The target is an MmcQ/YjbR family DNA-binding protein.

Target sequence: MQSQRFGPDCEVFKIFDKMFMLIGAYSGKLLVTIKCKPEKSLEYQELYPLISAGYHLNNKHWISIASGDEITADLLQDLIKDSYDLVAGKLPVKERKLIQNV

Starting minibinder: MDLKKLEKLLKKVKNGDKEVVDKALKEIRKIVDDDDVYRIMVFGVYNIRDGEISVREFMRKLKKYLKNR

Backbone model:
């Protein structure tokens, strides 16, 4: 896992140079933006006011999560892991085998 | 903001390596003054490079966002 900063409030997290998470500010608040299956994206946005479509671009495959009491650490960890797994699952076979040997 | 220049830069990142992406984002910063819009551009560059969205579709969404904000 690697990361790269694009200013003080924008950091991209990658697996084999593929983005799976962006932690960045929007209107002065930090957002965690991660990949999500479209049906789960809609479900999370309905259930959690703090979850929106990725960076307000109505991107079905990405959600942005603002901080707040209703976003527990366990939920956030699960969402980040799911994003990592989605991106990792689309890697070429060689790269997928490398992360399985860890 | 020069949307034609932004679109031209975004076309350069398709299938690009880290150096291509980094160079494009440096040029994009020169065009985009707003920090929130720049962060949207960072998100967009990686989405385009990684095949998650086309340049045309990203520009459509960006233009709509800019009109509605």
């Amino acid at each position: 896992m690697q990361s790269q900063r694009f200013g003080p409030d924008c950091e991209v997290f990658k697996i084999f140079d593929k983005m799976f998470m962006l932690i960045g500010a929007y209107s002065g608040k930090l957002l965690v933006t991660i990949k999500c299956k479209p049906e789960k994206s809609l479900e999370y946005q309905e259930l959690y006011p703090l979850i929106s479509a990725g960076y307000h671009l109505n991107n079905k495959h990405w959600i942005s999560i603002a901080s707040g009491d209703e976003i527990t650490a366990d939920l956030l960890q699960d969402l980040i892991k799911d994003s990592y797994d989605l991106v990792a699952g689309k890697l070429p076979v060689k790269e997928r085998k490398l992360i399985q040997n860890v | 903001m020069d949307l034609k220049k932004l679109e031209k830069l975004l076309k350069k990142v398709k299938n690009g390596d880290k150096e291509v992406v980094d160079k494009a984002l440096k040029e994009i910063r020169k065009i985009v003054d707003d920090d929130d819009v720049y962060r949207i551009m960072v998100f967009g560059v990686y989405n385009i490079r990684d095949g998650e969205i086309s340049v045309r579709e990203f520009m459509r969404k960006l233009k709509k966002y800019l009109k509605n904000r």

Every structure and binding effect described here is a computed prediction, and none has been measured.

## Step 1: K18T, F43V and R49Y

The starting design is our first baseline. Its Phe43 packs against the target's Met19, Thr33, Tyr55, Leu57 and Trp62, its Arg49 forms a salt bridge with target Asp17, and its Lys18 only grazes the surface. If K18T, F43V and R49Y are introduced, binding is predicted to weaken, so the baseline stays.

Val43 reaches only Tyr55. Thr18 and Tyr49 both touch Asp17, but tyrosine offers a hydrogen bond without the charge. Thinner packing and the lost salt bridge are both plausible costs.

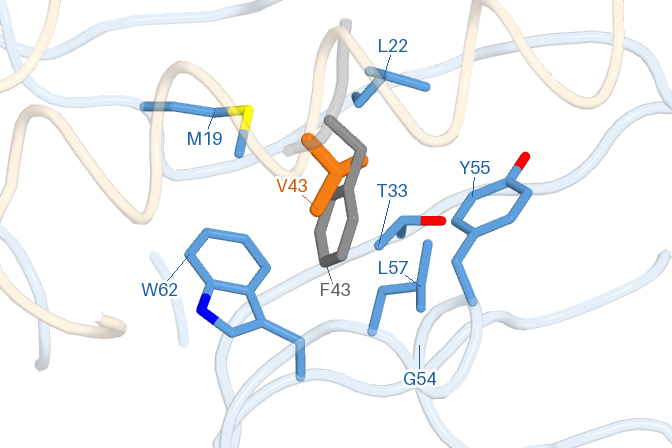
F43V near target Met19, Thr33, Tyr55 and Trp62, with the old side chain in gray, the new one in orange and target residues in blue. In every panel, a dashed line is a polar contact in that particular model; the description keeps to bonds found in a majority of the models.

## Step 2: L25A, I40W and Y46L

Binder Leu25 rests on target Phe6, and Ile40 on target Tyr55 and Leu57. Binder Tyr46 covers the target's Phe6, Val12, Lys14 and Met19, hydrogen bonding to the lysine. Together, L25A, I40W and Y46L sharply weaken predicted binding.

No reliable pose emerges. Shrinking two side chains beside Phe6 while enlarging a third elsewhere may spoil the fit.

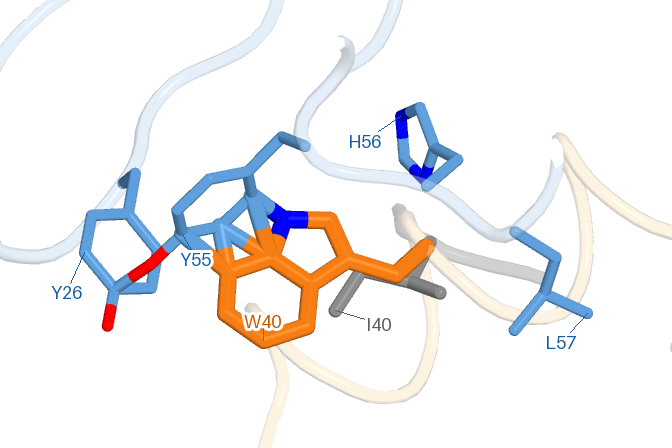
I40W beside target Tyr26, Tyr55, His56 and Leu57.

## Step 3: L25G, R39Y and K61M

Besides Leu25, this step changes binder Arg39, which pairs with target Asp9 and packs on Cys10, Ala25 and Tyr55, and binder Lys61, which hydrogen bonds to the target backbone at Leu57 and Asn58. The short version for L25G, R39Y and K61M: likely worse binding.

Gly25 loses Phe6, and Met61 still touches Leu57 but lacks lysine's hydrogen bonds. Tyr39 turns toward the target's Leu22, Tyr26 and Leu31, while binder Arg29 takes over the Asp9 salt bridge. The new contacts apparently fail to repay the losses.

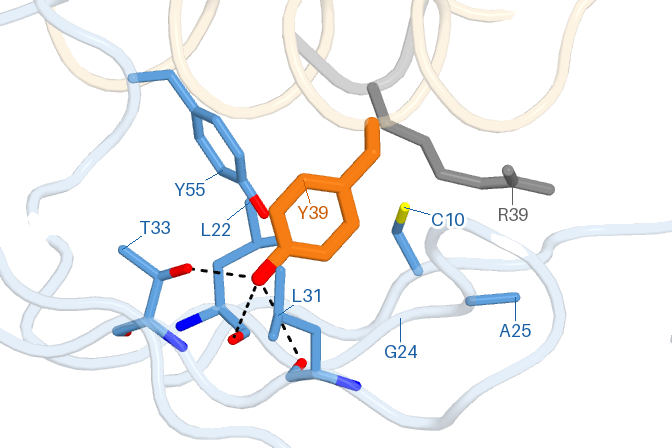
R39Y among target Cys10, Leu22, Ala25, Leu31, Thr33 and Tyr55.

## Step 4: Y46V and D50Y

Binder Tyr46 spreads over the target's Phe6 patch, and Asp50, one helical turn along, touches target Lys18 and hydrogen bonds to the Met19 backbone. Versus the baseline, Y46V with D50Y is predicted to bind far worse.

The complex has no dependable pose. Valine, like leucine before it, may be too small to replace the ring, though losing Asp50 could also matter.

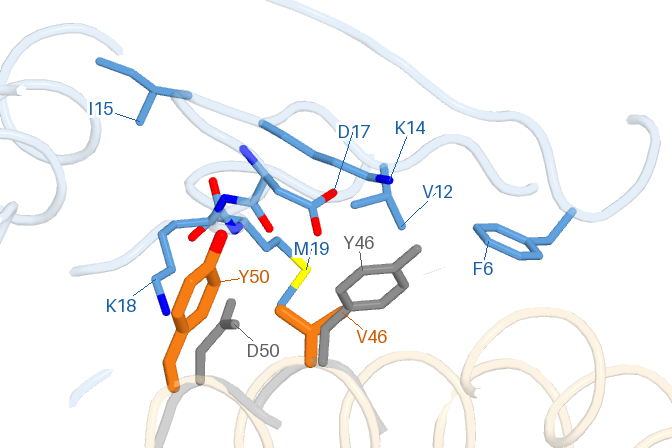
Y46V and D50Y near target Phe6, Lys14, Lys18 and Met19, with the variant laid onto the earlier design's pose.

## Step 5: Y38S and R39F

Binder Tyr38 packs on target Phe6, and its neighbor Arg39 reaches target Asp9. Should Y38S and R39F be adopted, the target is expected to be held much more weakly.

Again the binder cannot be placed with confidence. Serine offers Phe6 little surface and phenylalanine cannot hydrogen bond, so either change could be responsible.

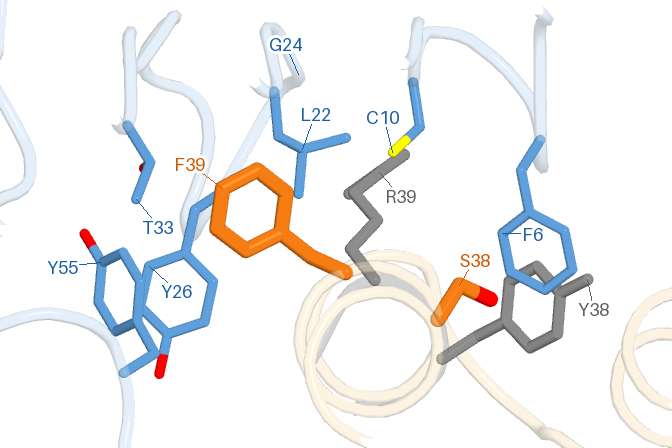
Y38S and R39F near target Phe6, Cys10, Leu22, Tyr26 and Tyr55.

## Step 6: F43Y and N47Q

Binder Phe43 sits among the target's Met19, Tyr55 and Trp62, and binder Asn47 hydrogen bonds to target Asn59. With F43Y and N47Q, the modelled grip is much looser than before.

The binder shifts, leaving Tyr43 on target Leu22 and Gln47 without a lasting partner. Each change adds only a little length, which hints that room is tight here.

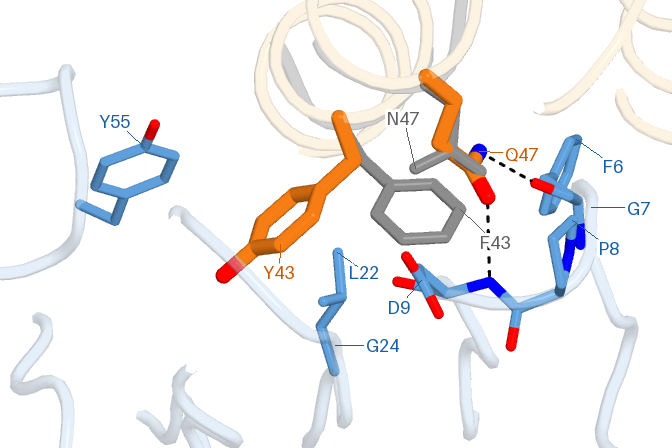
F43Y and N47Q with target Phe6, Asp9, Leu22 and Tyr55, the old binder laid onto the new pose.

## Step 7: R39H, F43L and N47D

Binder Arg39, Phe43 and Asn47 line one face of the third helix, meeting target Asp9, the Tyr55 pocket and Asn59 respectively. If R39H, F43L and N47D go in, predicted binding will weaken greatly.

His39 hydrogen bonds to the backbone of target Ala25, Leu43 touches Met19, Leu22 and His56, and Asp47 moves to Asn58. Binder Asp50 also loses its hold. These scattered effects don't identify a culprit.

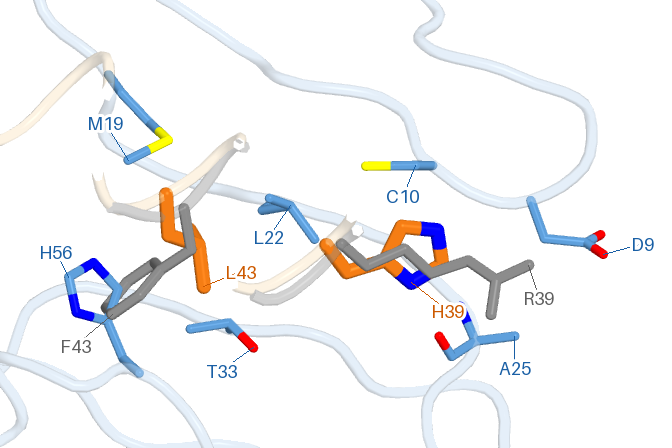
R39H and F43L near target Asp9, Cys10, Met19, Leu22, Ala25 and His56.

## Step 8: I40L, F43W and R49S

Binder Ile40 and Phe43 share the target's Tyr55 and Leu57, while Arg49 holds target Asp17. The combination of I40L, F43W and R49S greatly weakens computed binding.

Leu40 keeps the same partners, but Ser49 lets go of Asp17. Trp43 trades Thr33 for Asn59, and binder Asn47 and Asp50 lose their original hydrogen bonds. The larger ring may crowd its neighbors, on top of the missing salt bridge.

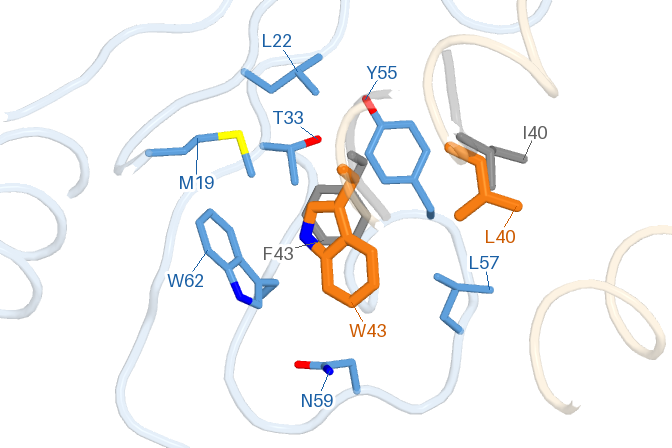
F43W and I40L against target Met19, Tyr55, Leu57, Asn59 and Trp62.

## Step 9: R39H, Y46F and R49K

Binder Arg39 and Arg49 form salt bridges with target Asp9 and Asp17, and Tyr46 hydrogen bonds to target Lys14. The short version for R39H, Y46F and R49K: likely better binding. This becomes the baseline.

His39 gives up the salt bridge but packs on the target's Asp9, Cys10, Ala25 and Tyr55 and hydrogen bonds to the Ala25 backbone. Phe46 keeps all of tyrosine's packing, and Lys49 keeps the Asp17 pairing. Neither the Asp9 bridge nor the hydroxyl seems essential, though no single change can claim the gain.

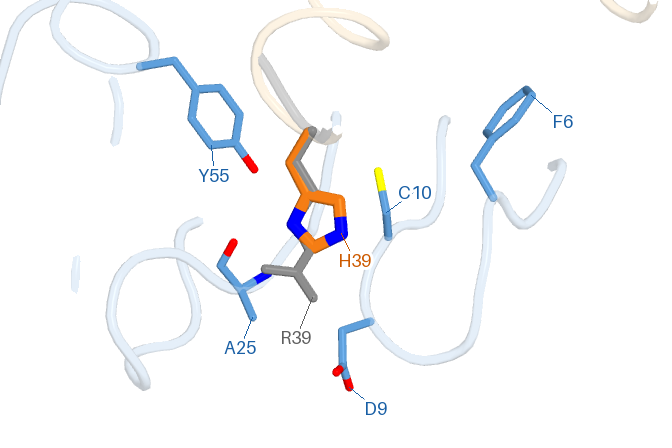
R39H beside target Phe6, Asp9, Cys10, Ala25 and Tyr55.

## Step 10: H39F and F46Y

Binder His39 is now tucked against target Ala25, and Phe46 covers the target's Phe6, Val12, Lys14 and Met19. Versus the new baseline, H39F with F46Y is predicted to bind far worse.

Phe39 leaves Asp9 and Ala25 for the target's Leu22, Tyr26 and Leu31, and Tyr46 retains only Val12 and Met19. Tyrosine sat well at 46 in the starting design, so suspicion falls more on the large nonpolar ring at 39.

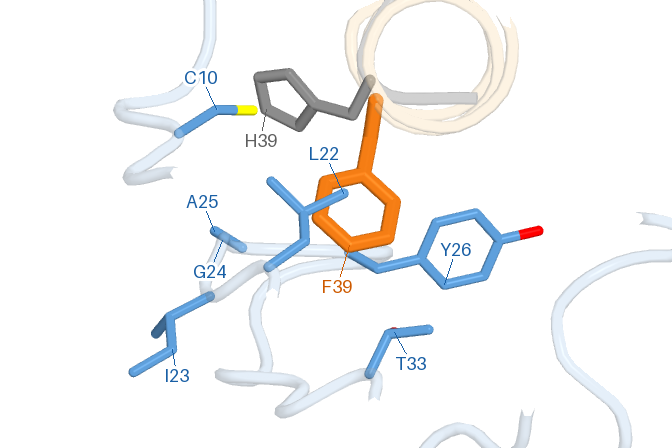
H39F among target Cys10, Leu22, Gly24, Ala25 and Tyr26.

## Step 11: D36P and F43Y

Binder Asp36 packs on target Tyr26 and hydrogen bonds to Ser27, while Phe43 touches the target's Met19, Thr33, Tyr55 and Trp62. Should D36P and F43Y be adopted, the predicted hold on the target will be much weaker.

No convincing pose is found. Proline cannot reproduce aspartate's side-chain hydrogen bonds, and tyrosine's hydroxyl may be hard to accommodate at 43, as step 6 suggested.

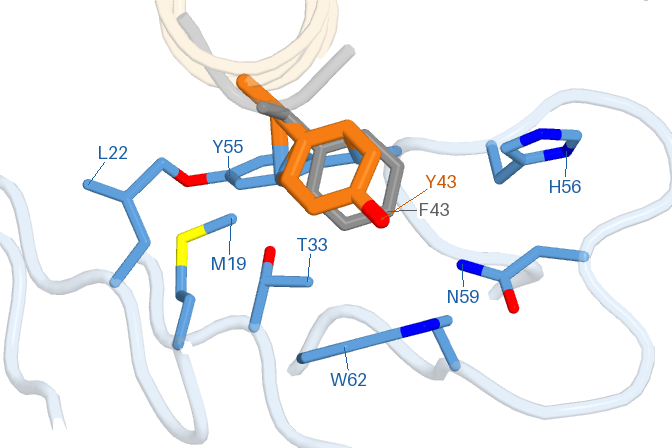
F43Y near target Met19, Thr33, Tyr55, Asn59 and Trp62.

## Step 12: K26R and F43L

Binder Lys26 has no stable contact with the target, whereas Phe43 lies at the heart of the interface. With K26R and F43L, the computed grip is tighter than before, and both changes join the baseline.

Arg26 also stays clear of the target. Leu43 packs on target Leu22, Thr33 and Tyr55, giving up Met19 and Trp62. A flexible, medium-sized side chain may fit this pocket better, although an indirect effect of Arg26 can't be excluded. With R39H and F43L now both accepted, N47D becomes the main suspect in step 7.

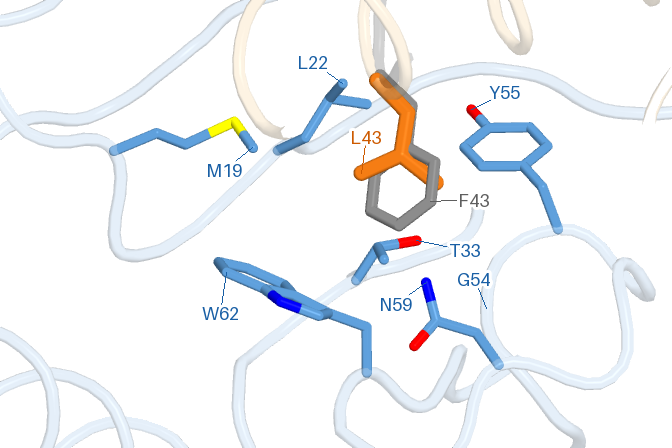
F43L among target Met19, Leu22, Thr33, Tyr55 and Trp62.

## Step 13: N47D and Y65W

In this baseline, binder Asn47 just brushes the target's Met19, Asn59 and Trp62. Binder Tyr65 packs on target Tyr26 and Leu57 and hydrogen bonds to Tyr26. If N47D and Y65W are introduced, binding is expected to weaken sharply.

Asp47 gains a hydrogen bond to Trp62, but Trp65 loses Tyr26, and binder His39 slides away from Asp9, Ala25 and Tyr55. Either the added charge or the bulkier ring could be disturbing the fit.

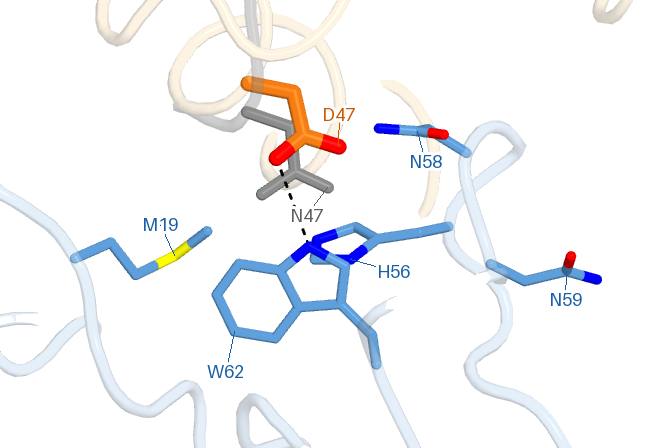
N47D near target Met19, Asn58, Asn59 and Trp62.

## Step 14: K18I, D36E and Y38N

Binder Lys18 lies just within reach of target Gln4, Asp36 holds target Tyr26 and Ser27, and Tyr38 leans on target Phe6. Together, K18I, D36E and Y38N greatly weaken modelled binding.

The binder docks differently, with Glu36 pairing with target Lys14, Asn38 bonding to the His56 backbone and Ile18 skimming Tyr55. Asp36 and Tyr38 probably help set the original orientation.

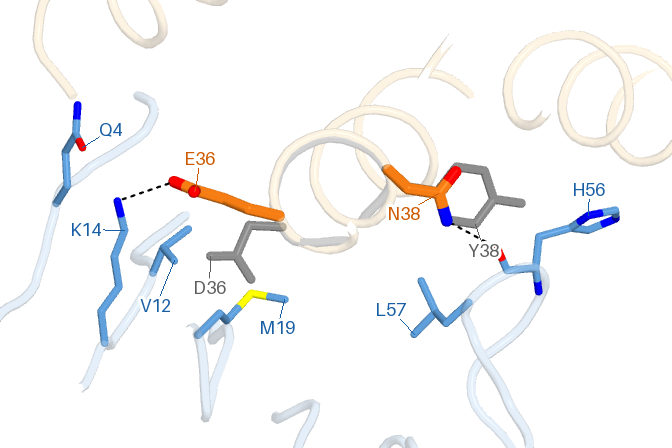
D36E and Y38N with target Val12, Lys14, His56 and Leu57, the old binder laid onto the new pose.

## Step 15: L25M, V42M and Y65W

Binder Leu25 and Val42 both touch target Phe6, with Val42 also meeting Cys10 and Leu22. Binder Tyr65 holds target Tyr26. The short version for L25M, V42M and Y65W: likely much worse binding.

The pose moves. Both methionines touch Cys10 but miss Phe6, Trp65 disengages, and binder Asp22 and Asp36 lose contacts. Longer side chains may push the binder out of register.

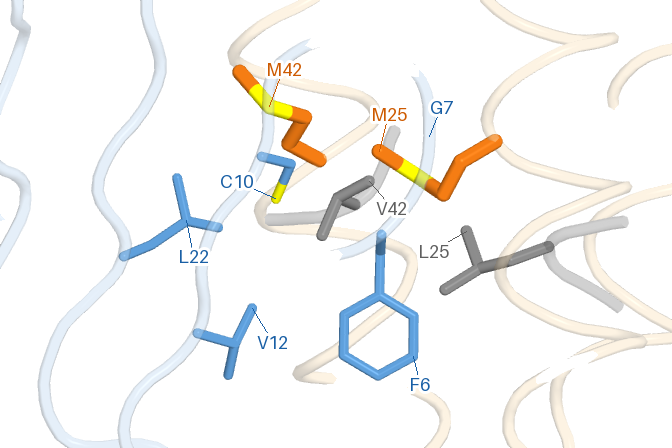
V42M and L25M near target Phe6, Cys10, Val12 and Leu22.

## Step 16: I40Y, V42S and F58G

Binder Ile40 and Phe58 meet at target Leu57, while Val42 sits against target Phe6, Cys10 and Leu22. Versus the baseline, the I40Y, V42S and F58G variant is predicted to bind far worse.

The binder slips, and Tyr40 reaches the target's Ser52, Gly54 and Ser64. Ser42 and Gly58 make only glancing contact. Lost hydrophobic packing is a likely cause, and glycine may also loosen its helix.

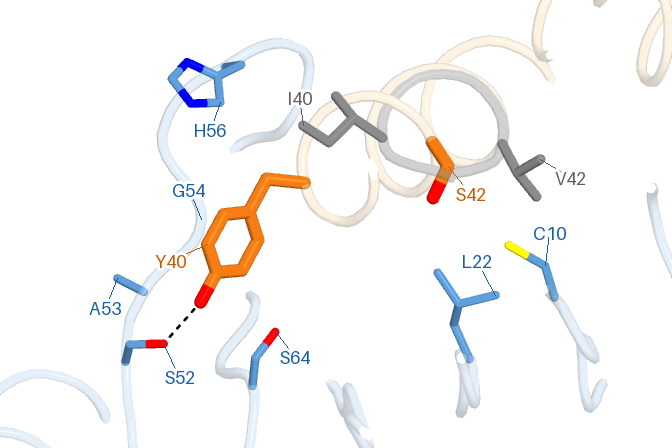
I40Y and V42S with target Cys10, Leu22, Ser52, Gly54 and Ser64.

## Step 17: L9I and N47D

Binder Leu9, in the first helix, has no regular target partner, and Asn47 sits lightly beside target Asn59 and Trp62. Should L9I and N47D be adopted, the target is predicted to be held much more weakly.

Ile9 remains off the interface. Asp47 touches target Asn58 and hydrogen bonds to Trp62, but binder Leu43 loses Thr33 and Glu52 loses Trp62. Every variant with Asp47 has fared badly, suggesting that a negative charge close to the binder's own Asp50 and Glu52 is costly.

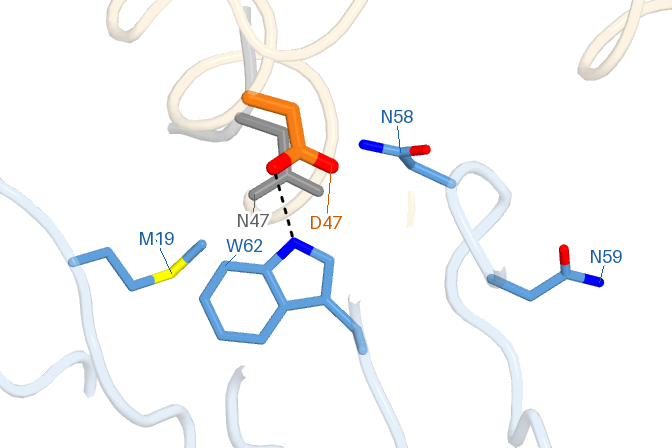
N47D beside target Met19, Asn58, Asn59 and Trp62.

## Step 18: Y38F and Y65W

Binder Tyr38 packs on target Phe6, and Tyr65 spans target Tyr26 and Leu57. With Y38F and Y65W, the expected grip is far looser than before.

In a shifted pose, Phe38 hardly reaches Phe6, and Trp65 keeps Tyr26 but loses Leu57. None of the Trp65 variants holds both of tyrosine's partners, so the larger ring may be the wrong shape.

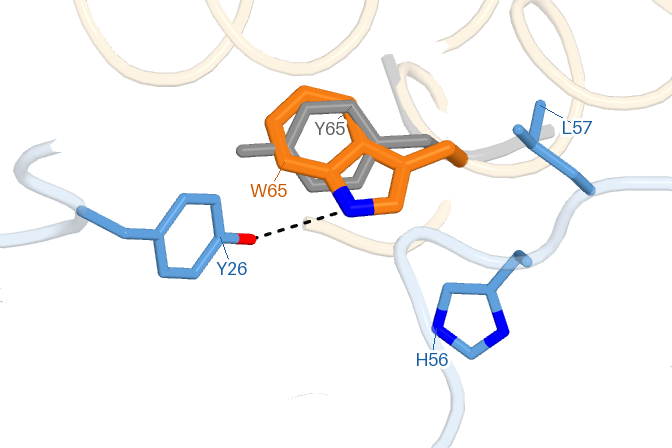
Y65W near target Tyr26, His56 and Leu57.

## Step 19: Y38F and H39F

Binder Tyr38 rests on target Phe6, next to His39 and its hydrogen bond to target Ala25. If Y38F and H39F are introduced, predicted binding will drop steeply.

Phe38 still packs on Phe6, but Phe39 again heads for target Leu22 and Tyr26. The pose shifts, and binder Val42 loses Phe6 and Cys10. A six-membered ring at 39 seems to seek a different niche at its neighbors' expense.

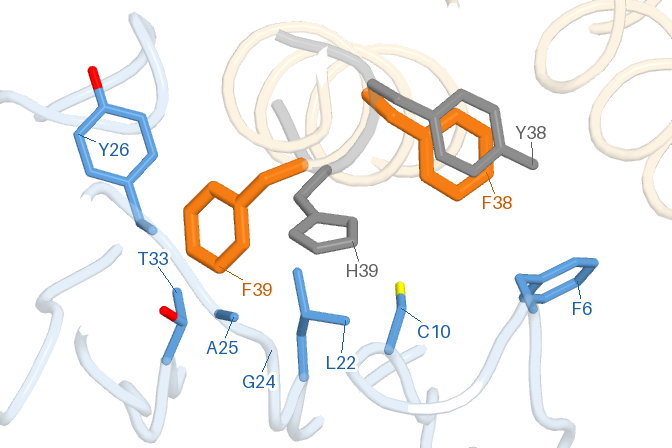
H39F and Y38F near target Phe6, Cys10, Leu22, Ala25 and Tyr26.

## What this target wants

The best design is the step 12 baseline, carrying K26R, R39H, F43L, Y46F and R49K. It is predicted to bind far better than the start, with a confidently modelled interface.

Final sequence: MDLKKLEKLLKKVKNGDKEVVDKALREIRKIVDDDDVYHIMVLGVFNIKDGEISVREFMRKLKKYLKNR

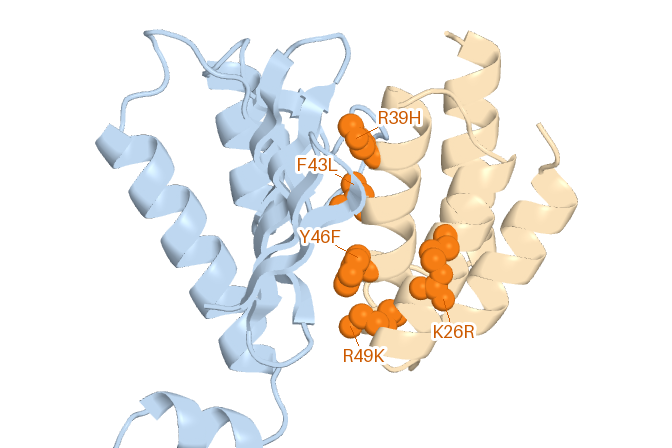
The whole final complex, with the target in pale blue, the binder in pale orange and the side chains that differ from the start as orange spheres.

The predictions favor a closely fitted hydrophobic center, carried mostly by the binder's third helix. Binder Leu25, Tyr38, Val42 and Phe46 surround target Phe6, with an aromatic ring preferred at 46. Binder Ile40, Phe58 and Tyr65 cover target Leu57. A medium-sized leucine at 43 suits the pocket formed by target Leu22, Thr33 and Tyr55, and a compact, polar histidine at 39 suits the Ala25 backbone.

Around that center, they favor a positive charge at binder position 49 for target Asp17 and a neutral asparagine at 47. The best design also keeps binder Asp22 on target Gln4, Asp36 on Ser27, Asp50 on the Met19 backbone, Glu52 on Lys35 and Lys61 on the Asn58 backbone.

Changes always came in groups, so the warnings are inferences. The predictions disfavor phenylalanine or tyrosine at binder position 39, large rings at 40, valine, tyrosine or tryptophan at 43, aspartate at 47, tryptophan at 65, and smaller side chains around target Phe6.